Designing a nanobody against neurocan core protein

The surface this nanobody covers on neurocan core protein, from Holothuria leucospilota, combines hydrophobic strands, neighbouring loops and a helix rich in charged residues. Every structure here is computed, and every effect on binding is a prediction rather than a measurement.

Target sequence: MATNSLTGILVVTLLANLCDARVLGDRNIPAATQKCPHLWKEYEDNCFLMYAIPASRADAKKECEEVQGGTLVAILTDRDDEFLESYWNQTSPFTTDIWIGLKRNPDNRDEFFWDNDVSLQHTNWIKGEPNDQDTEEDCVVYIRSKYNIGWNDRECYDYKYPFICMKPRV

Starting nanobody: QVQLQESGGGLVQAGGSLRLSCAASGSTGTIYIMGWYRQAPGKEREFVAAILINGITDYADSVKGRFTISRDNAKNTVYLQMNSLKPEDTAVYYCAVPGFLSPGYFYWGQGTQVTVSS

Structure prediction before any mutation:
Amino acid sequence: MATNSLTGILVVTLLANLCDARVLGDRNIPAATQKCPHLWKEYEDNCFLMYAIPASRADAKKECEEVQGGTLVAILTDRDDEFLESYWNQTSPFTTDIWIGLKRNPDNRDEFFWDNDVSLQHTNWIKGEPNDQDTEEDCVVYIRSKYNIGWNDRECYDYKYPFICMKPRV
Amino acid sequence: QVQLQESGGGLVQAGGSLRLSCAASGSTGTIYIMGWYRQAPGKEREFVAAILINGITDYADSVKGRFTISRDNAKNTVYLQMNSLKPEDTAVYYCAVPGFLSPGYFYWGQGTQVTVSS
Repeated sequence: MATNSLTGILVVTLLANLCDARVLGDRNIPAATQKCPHLWKEYEDNCFLMYAIPASRADAKKECEEVQGGTLVAILTDRDDEFLESYWNQTSPFTTDIWIGLKRNPDNRDEFFWDNDVSLQHTNWIKGEPNDQDTEEDCVVYIRSKYNIGWNDRECYDYKYPFICMKPRV
Repeated sequence: QVQLQESGGGLVQAGGSLRLSCAASGSTGTIYIMGWYRQAPGKEREFVAAILINGITDYADSVKGRFTISRDNAKNTVYLQMNSLKPEDTAVYYCAVPGFLSPGYFYWGQGTQVTVSS
């Protein structure tokens, strides 16, 4: 039997409540120590959640934005790369590709932007990338293989990968 | 469509233990998160514990060190081992699974009563 009185159509925030008590008030959460929801990893000013399940780029984006209230992960510094590689190894050690929140501008194929509207400044492209293979690679994966660690452009539709959502700490 | 079936509730004396189980069935696909909530009479439903498919767990402060959540991914089943039970743990315990790509939607079990006597 499924009862949806608390989980109805209203409330993306009710999914967050699997991990905290926000729907009816946060009466049991110590304010001074609560930085990220339950299960989310804190790093600097943000919270991160690895979805160690494969999803299309569109589904990954939708889960992060519409369900979790964040975005696919954005990577702004070398330290962000280091954190994410470590977090990835801890949370999904046998996978070699994950979606990240970088996407090509379809109207200017030399330009990329993050899903969370932060400016592209730092890059970590694998040598020879982005190559826009067949003029169809508008999405971006973080790869770790035997020979390559870094970002690669990838077409958005036929692949499913794990992904990381991020959102600011409250 | 996911159906959740809890079992393992009952009456136990303070200091005792119980093990709850919840099996998921139906068109489940991959279940990323499974969790437990509880509701005492006259109180709001509150978080108890959750576990990700990769085994990472989290707990409410009130149960840390006493309760252990685990899962069997092959059976789509989540467990809650409850040790050192207190009268304050008395509640109906609900298994919960959030719907992937379904904002605001959770699948809930029917609940199982746990009663801890003094």

Numbering is sequential along each chain, without an antibody numbering scheme. At the start, the binder's CDR1 lies against target M50, Y51 and I53, and its CDR2 meets target H38, L39, I53 and T91. CDR3 reaches from target Y51 and F163 across the helix bearing E63 and V67, and also touches the target's N-terminal segment. Each trial makes substitutions in the parent, the best design so far, and is compared with it.

Trial 1. L52P and Y59T in CDR2, with F100L in CDR3, rank far lower than the parent. No reliable pose emerges. In the parent, binder L52 rests on target L39, binder Y59 grazes target H38, and binder F100 nestles among target Y51, I53, E63 and F163. Proline could distort CDR2 and leucine lacks the ring's broad face, but these effects cannot be separated.

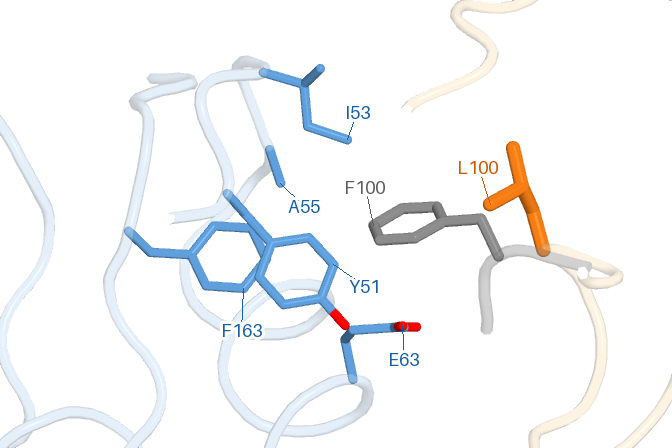
F100L overlaid on the parent's pose near target Y51, I53 and F163, with the old side chain gray, the new one orange and target residues blue. Dashes in these pictures mark polar contacts in a single prediction; the description keeps to bonds found in a majority of the models.

Trial 2. With Y32F in CDR1 and S102W and P103V in CDR3, predicted affinity decreases sharply. The model cannot place this variant with confidence. Binder Y32 had hydrogen-bonded to the target M50 backbone, while binder S102 and P103 lay by target V67. A bulky tryptophan or the loss of proline's rigidity may upset CDR3, though no single substitution can be blamed.

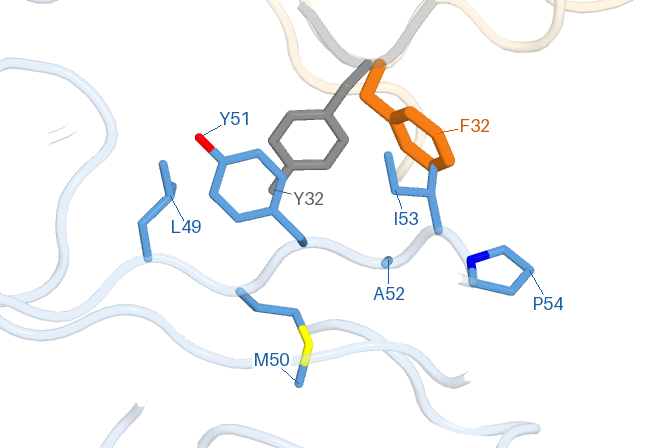
Y32F overlaid on the parent's pose beside target M50, Y51 and I53.

Trial 3. T30I in CDR1 and T57S in CDR2 together rank higher. Binder residue 30 still lies against target I53, and residue 57 still only brushes target L39. The pose adjusts, and binder F106 loses target L15. Isoleucine plausibly suits its nonpolar neighbour better than threonine does, but the pair shares the credit. This variant becomes the parent.

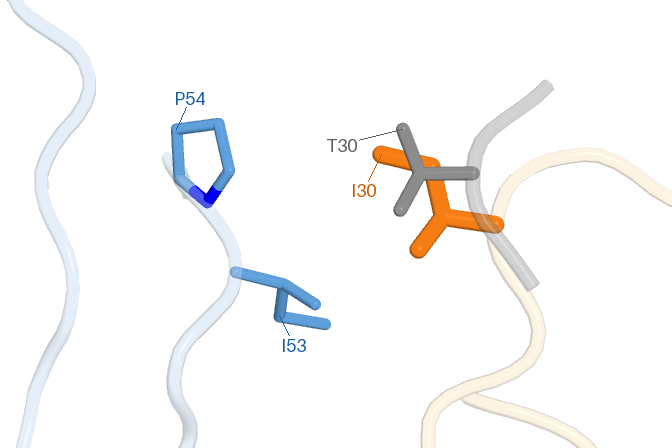
T30I beside target I53 and P54.

Trial 4. I56V in CDR2 decreases predicted affinity. Binder I56 rests on target T91, whereas valine, one carbon smaller, only skims T91 and L39 in a shifted pose. Looser packing is the likely cost, and the parent stays.

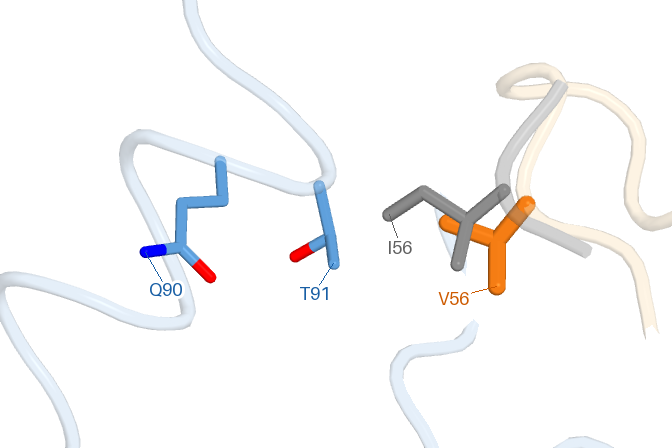
I56V near target Q90 and T91.

Trial 5. Y32F, alone this time, increases predicted affinity. In the current parent, this CDR1 tyrosine contacts target Y51 and I53 and hydrogen-bonds to target E63. Phenylalanine gives up that bond but, as the pose shifts, adds target L49 and M50. A ring without a hydroxyl appears to settle better on this largely hydrophobic patch. The variant is the new parent.

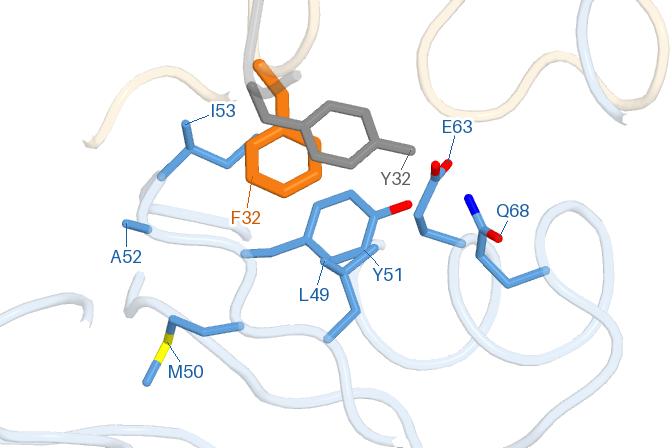
Y32F among target L49, M50, Y51, I53 and E63.

Trial 6. The combination of L52I and I53N in CDR2 with L101K in CDR3 ranks much lower. Its placement on the target is uncertain. In the parent, binder L52 covers target L39, binder I53 meets target A52 and I53, and binder L101 lies along target D59, K62 and E63. Two hydrophobic side chains become polar or charged, which may sacrifice packing despite the acids within lysine's reach.

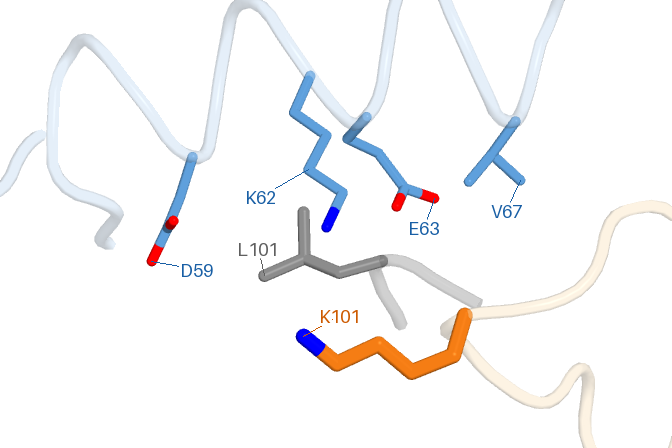
L101K overlaid on the parent's pose near target D59, K62 and E63.

Trial 7. Pairing I56V in CDR2 with P103R in CDR3 brings a large decrease in predicted affinity. Binder V56 loses target T91, and R103 only grazes target E66 and V67, against which proline had fitted closely. Binder F100 gains target D59 in the shifted pose, but this apparently does not make up for weaker packing in both loops.

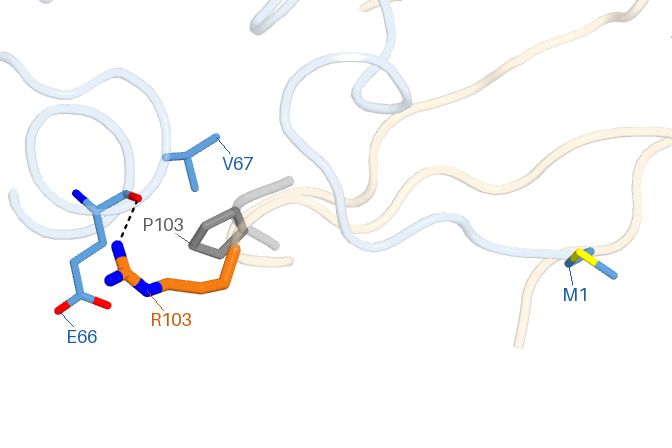
P103R near target E66 and V67.

Trial 8. F106A in CDR3 ranks far lower. The binder's phenylalanine had rested on target V11, in the hydrophobic N-terminal segment. Alanine makes no lasting contact, and the nanobody docks differently. The ring may help hold this parent in place, either through V11 or by supporting the shape of CDR3.

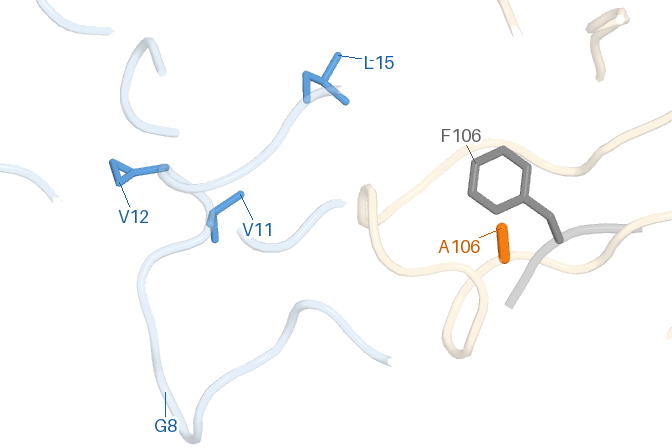
F106A near target V11, V12 and L15.

Trial 9. P98M, S102E and F106A, all in CDR3, leave predicted affinity essentially unchanged. Position 106 again loses target V11, yet the pose only shifts. Binder M98 lightly touches target L15, Y51, E63, V67 and Q68, where proline had no stable contact, and binder E102 brushes target E63 and V67. Elsewhere, binder A50, L52 and F100 gain contacts while F32, I53 and P103 lose some. P98M, S102E or both evidently offset the missing ring, but the parent is retained.

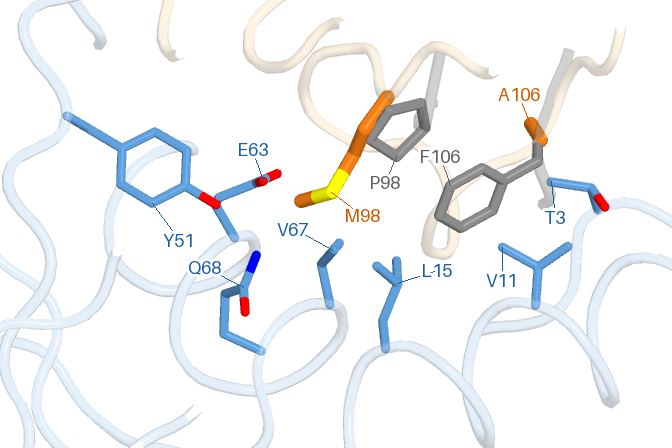
F106A and P98M with target V11, L15, Y51 and V67.

Trial 10. When T28S in CDR1 accompanies F106A in CDR3, the design ranks much lower. Binder T28 had no persistent contact, and serine merely grazes target K62 in a different pose. With the contact to target V11 gone, the result resembles F106A alone, so serine seems to offer no rescue.

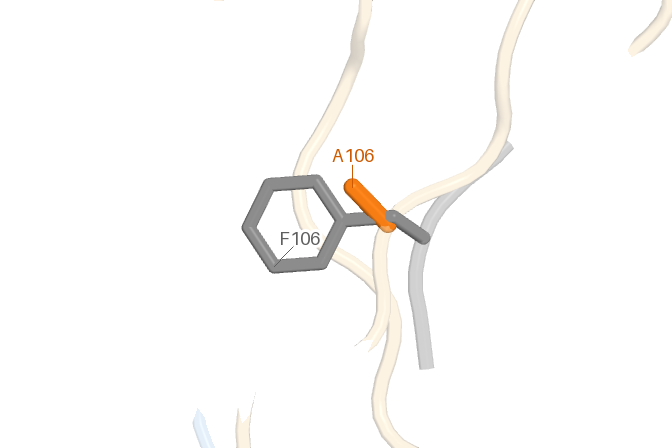
F106A with the parent overlaid on the variant's pose, and no target residue near enough to draw.

Trial 11. Predicted affinity decreases steeply with L52F and N54D in CDR2 and F106H in CDR3. No dependable pose is found. Binder L52 had met target L39, binder N54 had hydrogen-bonded to the target T91 backbone, and binder F106 had covered target V11. Phenylalanine may crowd its site, aspartate cannot donate a hydrogen bond as asparagine can, and histidine is more polar than the ring it replaces. Any of these could contribute.

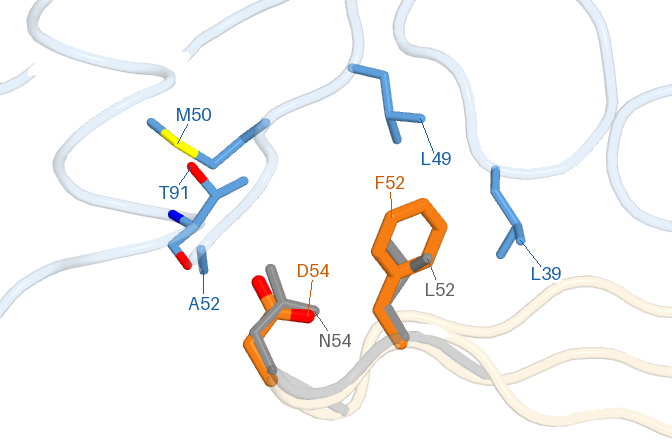
L52F and N54D overlaid on the parent's pose near target L39, L49 and T91.

Trial 12. F100L and P103T, both in CDR3, rank far below the parent. The complex is again too uncertain to interpret. The substitutions remove the binder's ring from between target Y51, I53, E63 and F163, and its proline from beside target E66 and V67. Poorer filling of the aromatic site and a more flexible loop are both plausible causes.

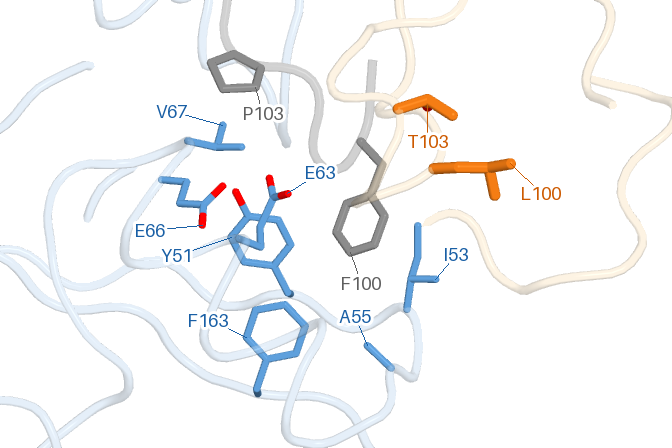
F100L and P103T with target Y51, I53, E66, V67 and F163.

Trial 13. I56W in CDR2, together with F100Y and F106Y in CDR3, greatly decreases predicted affinity. The nanobody takes up another pose. Binder W56 lies on target L39 and L49 instead of T91, Y100 leaves the aromatic site for target E66, and Y106 has no stable partner. Added bulk or the new hydroxyls may be incompatible with the parent's fit, so keeping these CDR3 positions aromatic is not enough here.

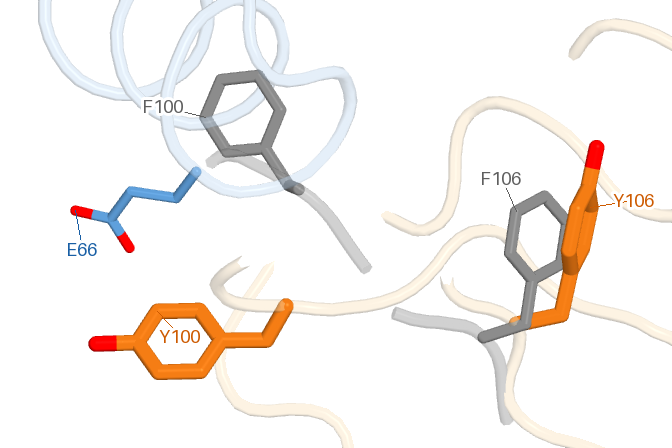
F100Y and F106Y near target E66, with the parent overlaid on the variant's pose.

Trial 14. A much lower rank follows F32Y and G35I in CDR1 with P98S in CDR3. Binder Y32 hydrogen-bonds to the target M50 backbone but loses the packing against L49 and M50. Binder A50 and F100 gain contacts, while binder I53 loses target A52 and binder D58 loses its bond to the target L39 backbone. The reversal at 32 agrees with trial 5. Positions 35 and 98 make no steady contact before or after, so any effect of theirs is probably indirect.

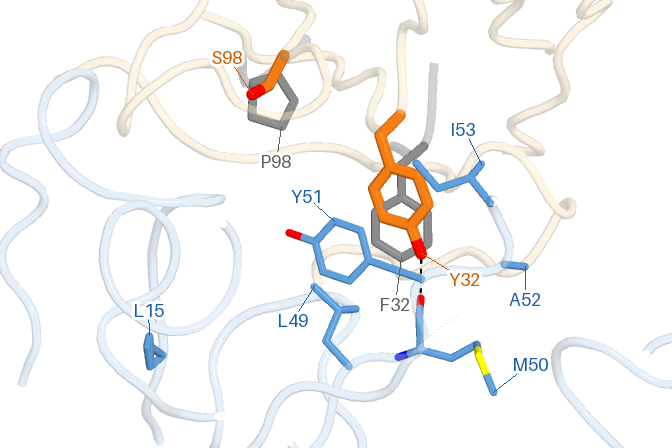
F32Y and P98S with target L15, L49, M50, Y51 and I53.

Trial 15. Y59M in CDR2, with F100L and L101V in CDR3, ranks far lower. The prediction yields no trustworthy pose. Binder Y59 had only brushed target H38, whereas binder F100 filled the site by target Y51 and F163, and binder L101 followed the helix, its backbone bonded to target E63. Every variant containing F100L has lost a reliable pose, which suggests that the ring matters, although it is never changed alone.

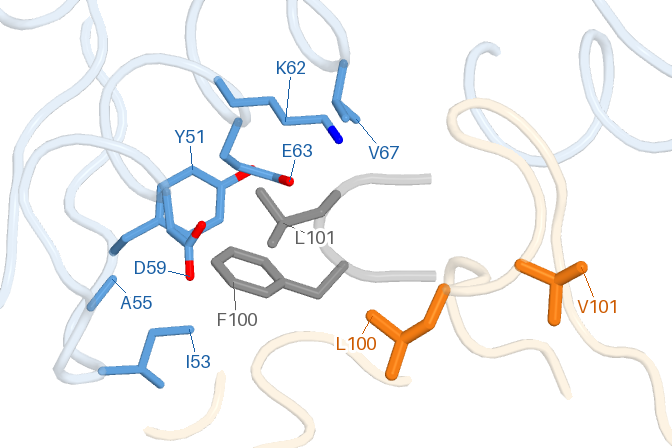
F100L and L101V overlaid on the parent's pose near target Y51, I53, D59, K62 and E63.

Trial 16. For P103R with F106A, both in CDR3, predicted affinity decreases greatly. Binder residue 103 loses target E66 and V67, residue 106 loses target V11, and the binding orientation changes. Arginine forms no lasting salt bridge with E66, and nothing appears to replace the lost packing.

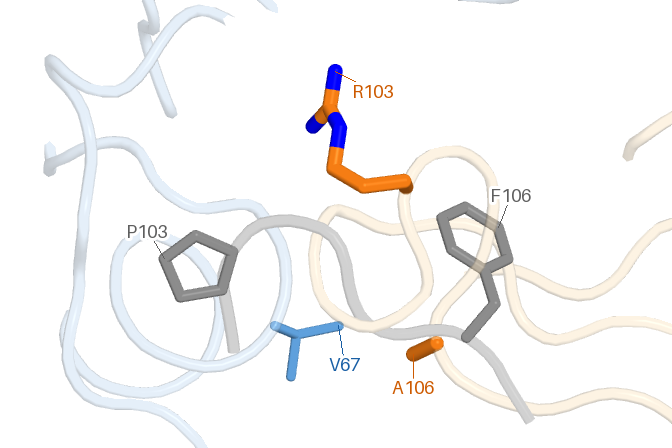
P103R and F106A near target V67, with the parent overlaid on the variant's pose.

Trial 17. F106V in CDR3 ranks much lower. Like alanine, the binder's valine fails to hold target V11, and the nanobody binds in another pose in the model. A small hydrophobic side chain seems unable to stand in for the ring in this parent.

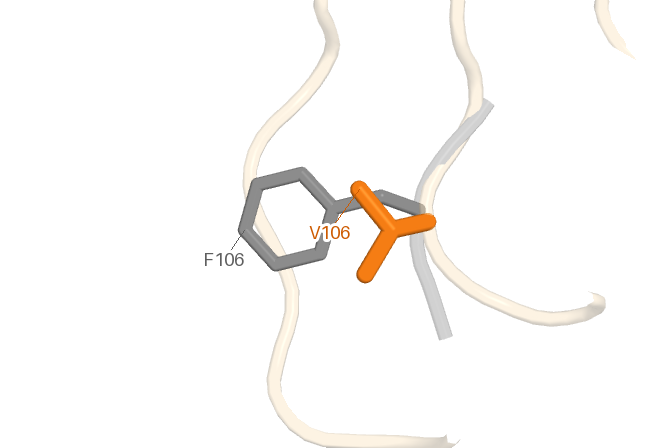
F106V with the parent overlaid on the variant's pose, and no target residue near enough to draw.

Trial 18. I56V in CDR2, with P98M and P103R in CDR3, increases predicted affinity. Binder M98 now rests against target V67. Binder V56 only skims target L39 and T91, and R103 sits near the like charge of target K62, so neither offers an obvious benefit. As the pose shifts, binder A50, N54 and F100 gain target L39, A52 and A55 respectively, while binder F32, I53 and L101 lose target M50, A52 and K62. P98M is the only difference from trial 7, so it earns the credit in this background, probably because its long nonpolar side chain reaches the helix. All three substitutions are carried forward.

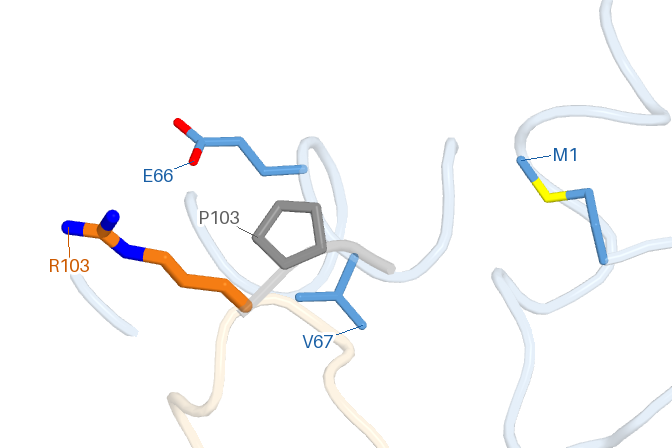
P103R near target E66 and V67.

The best design overall is that of trial 18, which carries T30I, Y32F, I56V, T57S, P98M and P103R. It ranks far higher than the starting nanobody, and its interface is predicted with confidence.

Final nanobody: QVQLQESGGGLVQAGGSLRLSCAASGSTGIIFIMGWYRQAPGKEREFVAAILINGVSDYADSVKGRFTISRDNAKNTVYLQMNSLKPEDTAVYYCAVMGFLSRGYFYWGQGTQVTVSS

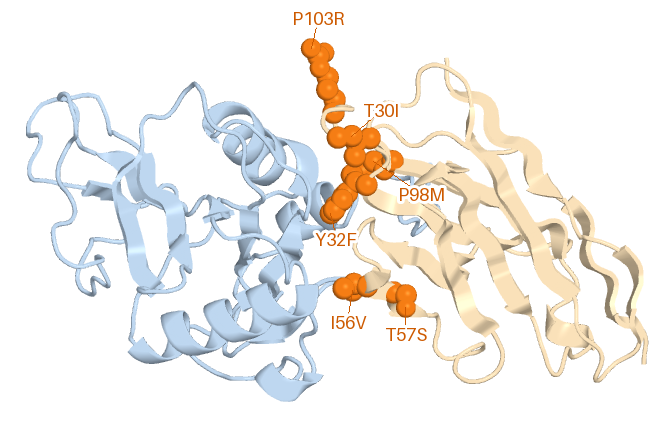
The final complex, with the target pale blue, the binder pale orange and side chains that differ from the start as orange spheres.

On this target, the predictions favor hydrophobic coverage of the patch formed by L49, Y51, I53 and F163. Binder position 32 does better with phenylalanine than tyrosine, and every improved design keeps F100, with I30 and I53 also in place against target I53. Along the target helix, the favored arrangement has a long nonpolar side chain, methionine, at binder 98 against target V67, and leucine at binder 101 with its backbone bonded to target E63. At the other edge, binder L52 covers target L39, while the polar binder residues D58 and N54 supply hydrogen bonds to target H38 and the backbones of L39 and T91.

The predictions argue against replacing binder F100 or disrupting the CDR2 contacts, although that evidence comes largely from combined substitutions. They also disfavor shrinking binder F106 on its own, even though it makes no firm contact in the final model. Valine at binder 56 and arginine at 103 appear to be tolerated alongside M98, and are best avoided without it.